# Minibinder interface with a Flavobacteriaceae SWIM-type domain

This site asks a binder to cover hydrophobic side chains on neighboring helices while satisfying the charged groups, amides and exposed loop backbone among them. Burying the former helps only if the latter keep partners or access to water. The target is a SWIM-type domain-containing protein from Flavobacteriaceae, possibly one domain of it.

Target sequence: MEKSIAIKSSSSEGIYNVVFKIDKDLISINCNCQAGIMKTLCKHRLDLINGDVSAILDEADISKLTEFLNLIEKSKIPNLYLELNRIESEIKRLNTLKTKMRKEIGFMFSNGF

Starting binder, 67 residues: NLSEKDRKQLVDEAADVAEQRGISEEDRELLKNHFPGIFRAFSAAGASKSEIFEKMVSQVENYAAQN

Backbone model:
């Protein structure tokens, strides 16, 4: 079984297709964007898994997305996505700490320590 | 159409279910950040308030079963 959702590019010239496939109980989701071709997780698939419907060109395709979300509901994907978000939040926190330390050191270098 | 008030209510109620299941405060915050996506997609597809809540609770149950 194969279903496709056409999505609008946010930064460039076009329309990408996100294709959901079921083949012998294996589920896959692929995008024909550059990142999808390179086999890395693209923003297009990430946004869809997040329930962001704003890039979907045809409103009739929204039900394809919810069908897919139901399909993967009990797989490992939802929890892996949550763990990715935990990691991204920690990176953000560490970047904030880095910026704070750079400012403090810079102030001390300028004014004397 | 479901409102922003409906979204906030469902997110809070699903977070309460997560607490009842013994999910840590840290992990409950991760789930709460994901619940709005469930609301967006399913409400845009015409799902009812109760159907959306069931999806949020299903996410909580699956998390608990795998962790």
């Amino acid at each position: 079984m194969e279903k496709s959702i056409a999505i609008k590019s946010s930064s460039s010239e076009g329309i990408y297709n996100v294709v959901f496939k079921i083949d012998k109980d294996l589920i896959s989701i692929n995008c024909n964007c550059q990142a999808g071709i390179m086999k890395t997780l693209c923003k297009h698939r990430l946004d869809l898994i997040n329930g962001d419907v704003s890039a979907i060109l045809d409103e009739a395709d929204i039900s394809k997305l919810t069908e897919f979300l139901n399909l993967i509901e009990k797989s490992k994907i939802p929890n892996l996505y949550l763990e990715l978000n935990r990691i991204e939040s920690e990176i953000k926190r560490l970047n904030t700490l880095k910026t704070k330390m750079r400012k403090e050191i810079g102030f001390m270098f300028s004014n004397g320590f | 159409n479901l409102s922003e008030k409906d979204r906030k209510q469902l997110v809070d109620e699903a977070a309460d279910v997560a607490e009842q299941r013994g999910i840590s405060e840290e992990d409950r915050e991760l789930l709460k950040n994901h619940f709005p996506g469930i609301f967006r997609a399913f409400s845009a597809a015409g799902a009812s308030k109760s159907e959306i809540f069931e999806k949020m609770v299903s996410q909580v149950e699956n998390y608990a079963a795998q962790n």

All structures and all gains or losses in binding are computed predictions, with no measurement to confirm them.

The binder engages through helices 2 and 3. Each design mutates the working design, the best so far, and is compared with it. Target residues are labeled as such; all others are the binder's.

## The target's N50 loop and P78 patch

Design 1 is R40K/F42M, both in helix 2. R40 hydrogen-bonds to the backbone of target N50, and F42 lies against target T66, L69 and N70. Predicted affinity is much lower. No reliable binding arrangement emerges, so any reason is a guess: lysine's shorter reach or the loss of a broad, rigid ring could each matter.

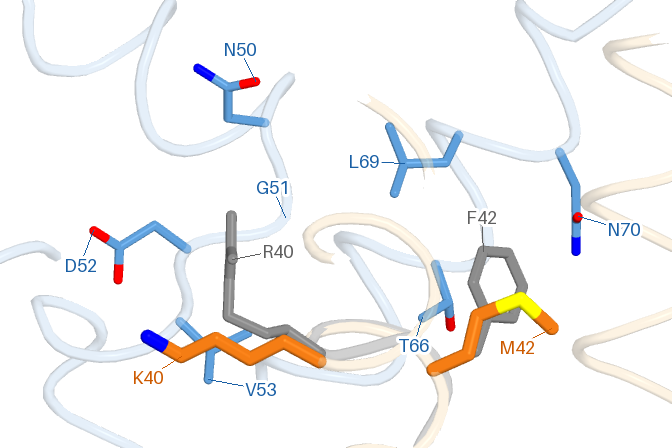
R40K/F42M overlaid on the earlier pose near target N50, T66, L69 and N70, with old side chains gray, new ones orange and target residues blue. Dashes in these pictures mark polar contacts in a single prediction; a bond that most other predictions lack is treated as absent in the text.

Design 2 combines H34Q in helix 2 with Q59R in helix 3. H34 rests against target Y81 and L82, while Q59 only grazes target P78 and L82. The pair comes out far ahead in the prediction and becomes the working design. Q34 keeps the contact with target L82 and hydrogen-bonds to the backbone of target P78. R59 lies along target E73 and P78, with a salt bridge to the former and a hydrogen bond to target N79. K55 and S58 give up their bonds to target E73, while N62 gains one. Flexible hydrogen-bond donors seem to suit this partly polar patch, though the credit cannot be divided.

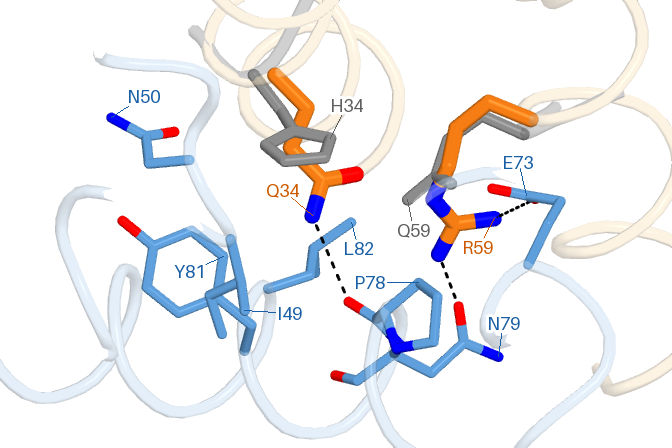
H34Q/Q59R with target E73, P78, N79, Y81 and L82.

Design 3, Q34R/A41K, alters the glutamine bonded to target P78 and the helix 2 alanine that sits against target G51. The calculation strongly disfavors it and finds no dependable complex. An alanine so close to a glycine probably marks a space too tight for lysine, although R34 may contribute.

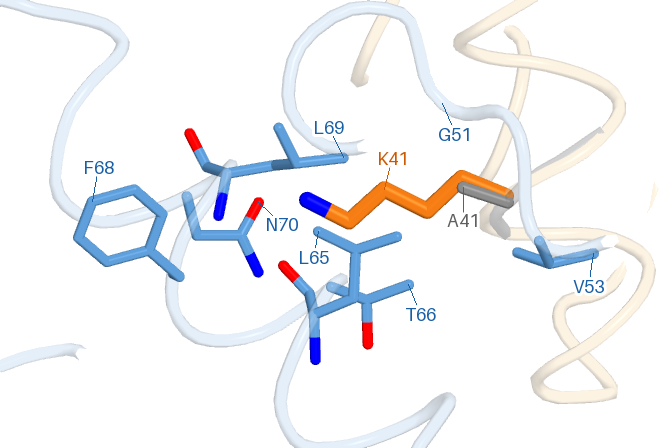
A41K overlaid on the earlier pose, with target G51, V53, L65 and L69.

## The edges of the site and their neighbors

Design 4 carries A44R/Q66V. A44, in helix 2, touches target I62; Q66, in helix 3, hydrogen-bonds to target N79 and the backbone of target S75. Predicted affinity decreases. R44 contacts target V53 and I62 and forms a salt bridge with target E59, but V66 scarcely reaches target N79, and Q34 loses its backbone bond. The new ion pair may not repay the lost hydrogen bonds.

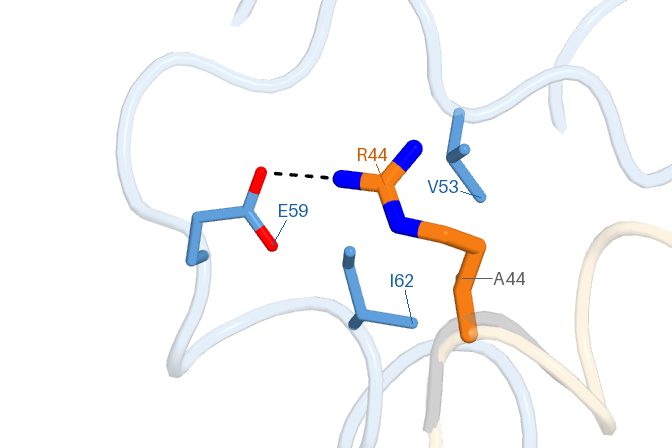
A44R with target V53, E59 and I62.

In design 5, E26W/N67H, the old residues are a helix 2 glutamate paired with target R86 and a terminal asparagine that brushes target N79. This design scores below the working design in the prediction. H67 settles against target N79, but W26 hardly meets target R86, and R59 cedes target E73 to K55. Removing a complementary charge is a plausible cost.

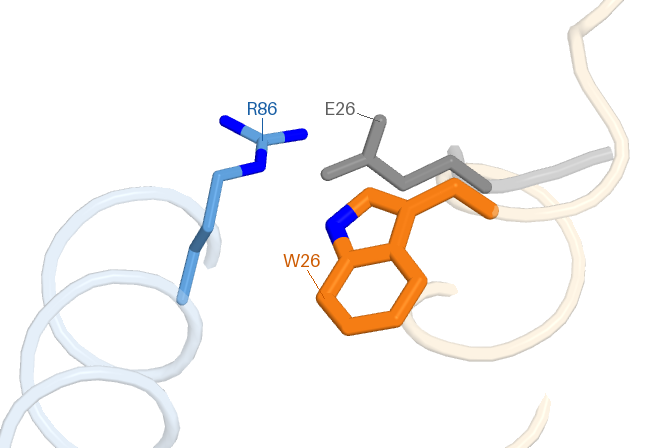
E26W beside target R86.

Design 6 is G37S/R59S. G37, in helix 2, has only faint contact with target N50 and G51, whereas R59 spans target E73, P78 and N79. Predicted affinity falls sharply, and the binder cannot be placed with confidence. Serine is probably too short to stand in for R59, and it may also crowd the loop at position 37.

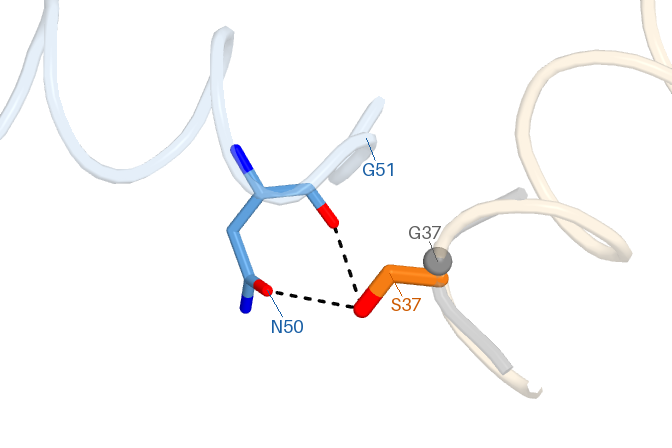
G37S with target N50 and G51.

Design 7, Q34R/A44R, replaces the glutamine at target P78 and L82 and the alanine at target I62. It comes out behind in the prediction. R34 bonds instead to the backbone of target I49, R44 again pairs with target E59, and Q66 loses its bond to target S75. Arginine may be too long for the niche that Q34 fills, although A44R has now appeared in two setbacks and could share the blame.

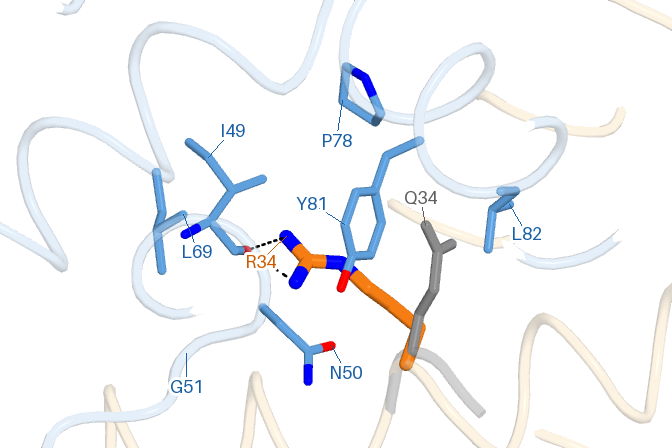
Q34R among target I49, P78, Y81 and L82.

## Around target L82 and the S75 loop

Design 8 makes the mutations L31Y/N67T. L31, in helix 2, nestles against target L82, and N67 skims target N79. Predicted affinity is far lower. Y31 still touches target L82, but Q34 loses its hold there and on target P78, and E26 parts from target R86. T67 makes no lasting contact. Since N67 contributed little contact, the likelier cause is the larger ring displacing its neighbors.

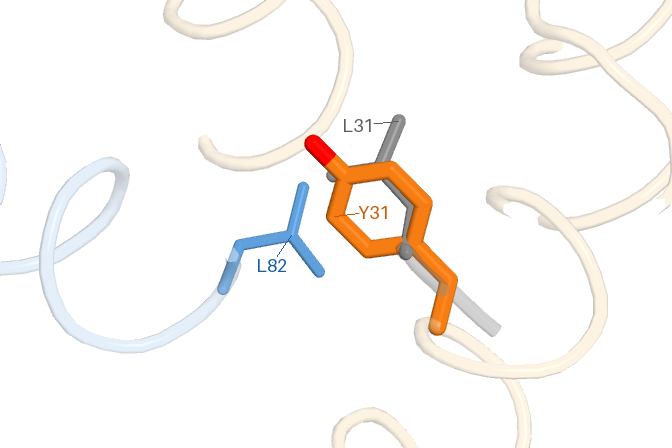
L31Y against target L82.

Design 9 changes helix 3 with N62R/Q66I. N62 touches and hydrogen-bonds to target E73, and Q66 bonds to target S75 and N79. The calculation disfavors the pair. R62 reaches the backbone of target E73, K74 and S75, yet I66 is nearly out of contact and Q34 lets go of target P78 and L82. Like valine, isoleucine cannot hydrogen-bond through its side chain, which suggests that position 66 needs a polar group.

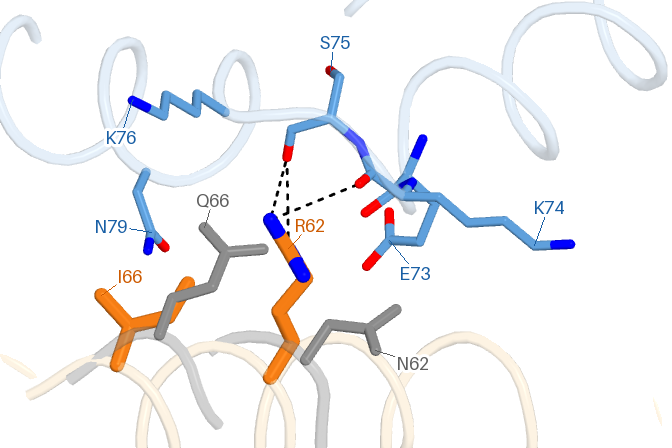
N62R/Q66I with target E73, K74, S75 and N79.

Design 10 is Q34D/Y63V. Q34 contacts target P78 and L82, and Y63, in helix 3, covers target N79 and L82. Predicted affinity drops steeply. D34 only brushes target L82 and N85, V63 retains target L82 alone, and L31 loses it. The salt bridges of E26 and R59 also disappear. Shortening both residues probably leaves the patch poorly covered, and a charged aspartate cannot donate a hydrogen bond to a backbone carbonyl.

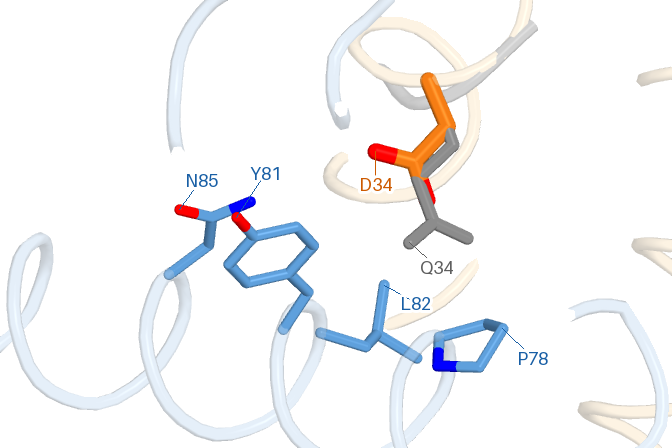
Q34D with target P78, Y81, L82 and N85.

## The target helix from I62 to E73 and the adjoining loop

Design 11, A45V/R59L, changes a helix 2 alanine touching target T66 and the arginine reaching target E73, P78 and N79. The prediction puts it far behind. V45 adds contacts with target I62 and S63, but L59 keeps only a light touch on target P78. The backbone bonds made by Q34 and R40 vanish, as does the E26 salt bridge. Leucine lacks arginine's polar tip, and valine may also wedge the helices apart.

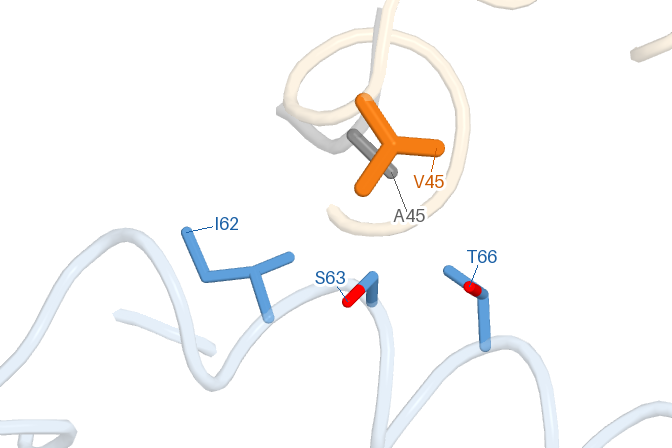
A45V with target I62, S63 and T66.

Design 12 pairs G37S with S58Y in helix 3. Both old residues are marginal contacts, G37 at target N50 and G51, and S58 at target E73. It scores far below the working design in the prediction. S37 hydrogen-bonds to both backbone and side chain of target N50, Y58 gains no real contact, and E26 loses target R86. These contacts do not readily explain so large a drop.

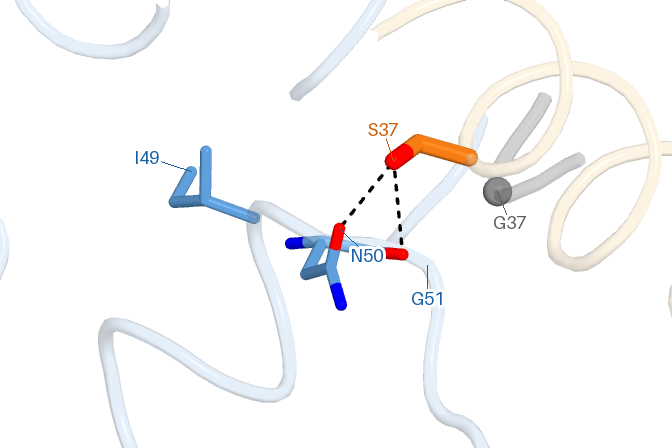
G37S with target I49, N50 and G51.

Design 13 is A44I/K55H. A44 touches target I62, and K55, in helix 3, hydrogen-bonds to target N70. Predicted affinity is much lower, with no well-defined complex to inspect. Isoleucine may be too bulky, or the shorter, mostly neutral histidine may be a poor substitute for lysine near target N70 and E73.

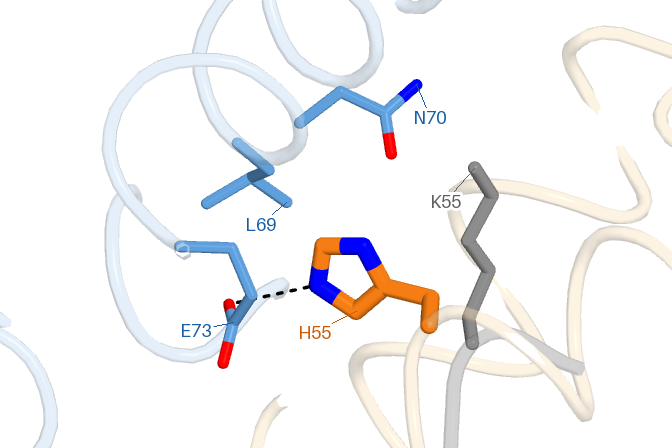
K55H with target L69, N70 and E73.

## The binder's scaffold and the flanks of the interface

Design 14 introduces E4D in helix 1 and P36A in helix 2. Neither old residue has steady contact with the target. Predicted affinity increases greatly, and this becomes the working design, retaining Q34 and R59.

The new residues also stay clear of the target, so the effect appears indirect. L30 gains target N85, and A44 gains target V53. K55 recovers its salt bridge with target E73, while R59 loses its own and N62 loses a hydrogen bond there. Proline lacks a backbone NH and distorts helices, so alanine may let helix 2 seat better. E4D is not tested separately and may contribute.

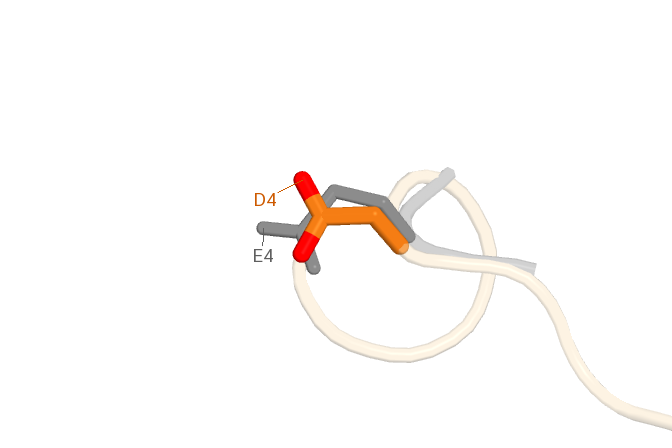
E4D, with no target residue near enough to be drawn.

Design 15 is L30W/S58R. L30, in helix 2, lies across target L82, N85 and R86, and S58 now hydrogen-bonds to target E73. Predicted affinity is lower. W30 keeps those partners and adds target S89, while R58 forms a salt bridge with target E73. The contacts leave the decline unexplained, though ordering large side chains carries a cost.

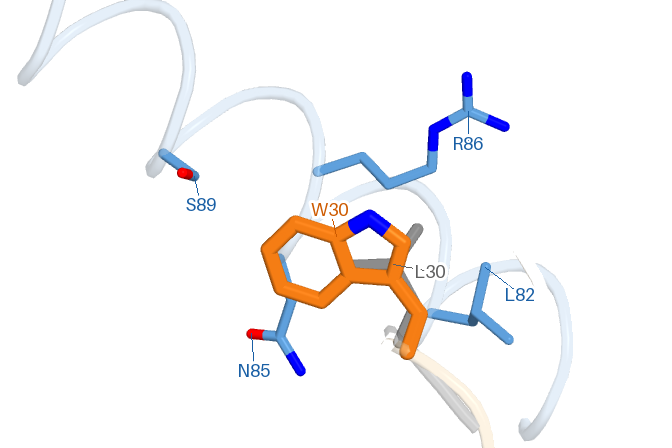
L30W with target L82, N85, R86 and S89.

Design 16, R40K/F42L, replaces the arginine bonded to the backbone of target N50 and the ring spanning target T66, L69 and N70. It is heavily disfavored by the calculation. K40 merely grazes the loop, and L42 reaches only target T66. As with design 1, these conservative-looking changes seem to sacrifice reach and coverage, but the two positions are not separated.

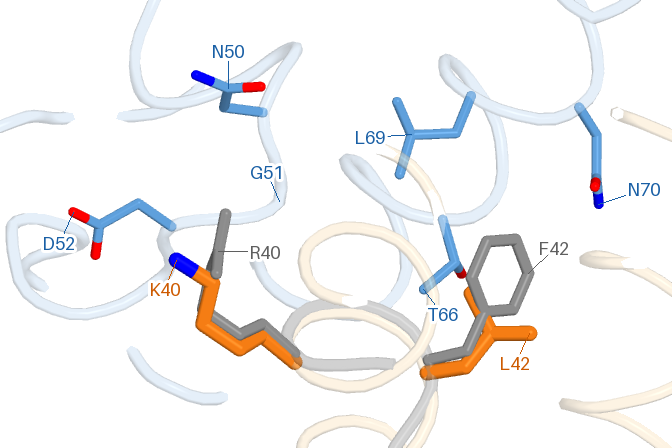
R40K/F42L with target N50, G51, D52, T66, L69 and N70.

## Polar contacts from target N70 to R86, and the G51 loop

Design 17 is K55A/R59L. K55 bonds to target N70 and E73; R59 now lies over target P78 and hydrogen-bonds to its backbone and to target N79. Predicted affinity decreases sharply, and no trustworthy complex forms in the model. Removing both charged donors probably strips helix 3 of much of its grip.

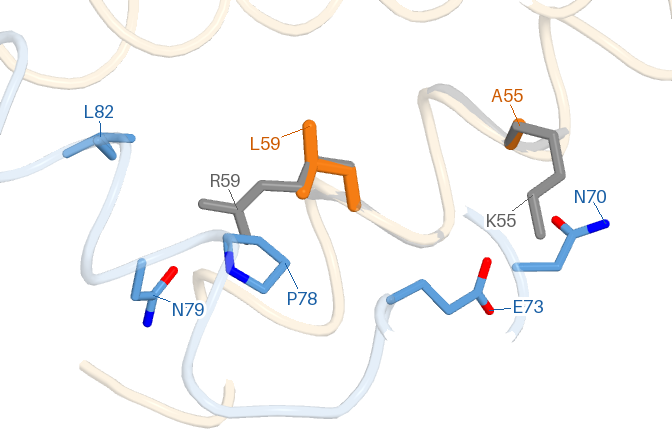
K55A/R59L overlaid on the earlier pose, with target N70, E73, P78 and N79.

Design 18, D27N/R59N, changes a helix 2 aspartate paired with target R86 and the arginine at target P78 and N79. It comes out behind in the prediction. N27 keeps a hydrogen bond in place of the salt bridge, N59 hardly reaches target P78, and N67 takes over target N79 from Q66. Polarity alone seems insufficient without the original charge and length.

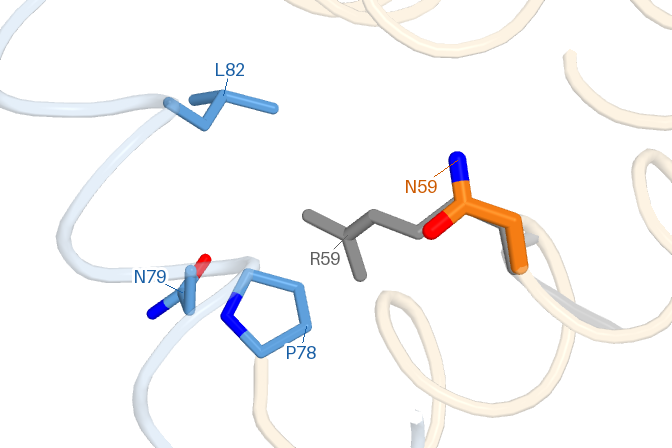
R59N with target P78, N79 and L82.

Design 19 is A41D/R59Y. A41 abuts target G51, and R59 bonds to target P78 and N79. Predicted affinity is far lower, and the binding geometry is unresolved. Aspartate may bury a charge in a tight space, while tyrosine probably cannot reproduce arginine's hydrogen bonds.

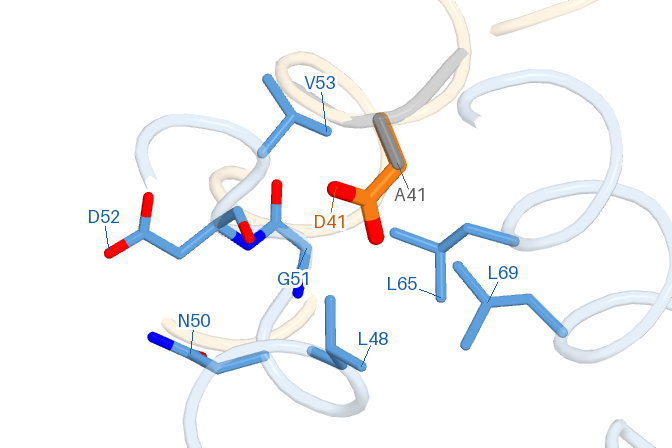
A41D overlaid on the earlier pose, with target N50, G51, D52, V53 and L69.

## The interface as a whole

The best design is design 14, which carries E4D/H34Q/P36A/Q59R. Its predicted affinity is much higher than that of the start, and its interface is modelled with confidence.

Final sequence: NLSDKDRKQLVDEAADVAEQRGISEEDRELLKNQFAGIFRAFSAAGASKSEIFEKMVSRVENYAAQN

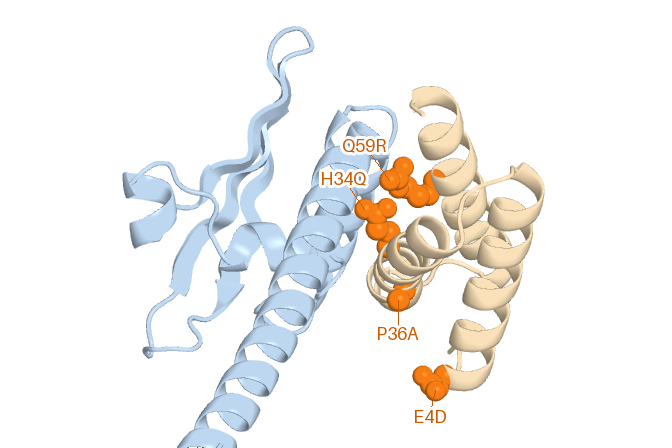
The final complex, with the target pale blue, the binder pale orange and side chains that differ from the start as orange spheres.

Because every design changes two residues, preferences at single positions are inferences. Around target P78 and N79, the predictions favor hydrogen-bond donors of the right length: Q34, R59 and Q66. Every design that replaces one of them falls behind. Nearby, L30, L31 and Y63 cover target L82, and the acids E26 and D27 pair with target R86.

Across the site, the predictions favor R40 at the backbone of target N50, an aromatic F42 over target T66, L69 and N70, and polar K55, S58 and N62 around target N70 and E73. They favor small residues at 37, 41, 44 and 45, and a helix 2 free of proline at 36, seen together with D4.

The calculations argue against bulk or charge facing target G51, hydrophobic replacements at 59 and 66, and enlarging side chains merely to add contacts. New salt bridges and hydrogen bonds repeatedly appear in designs whose predicted affinity is lower, often as existing bonds are lost elsewhere.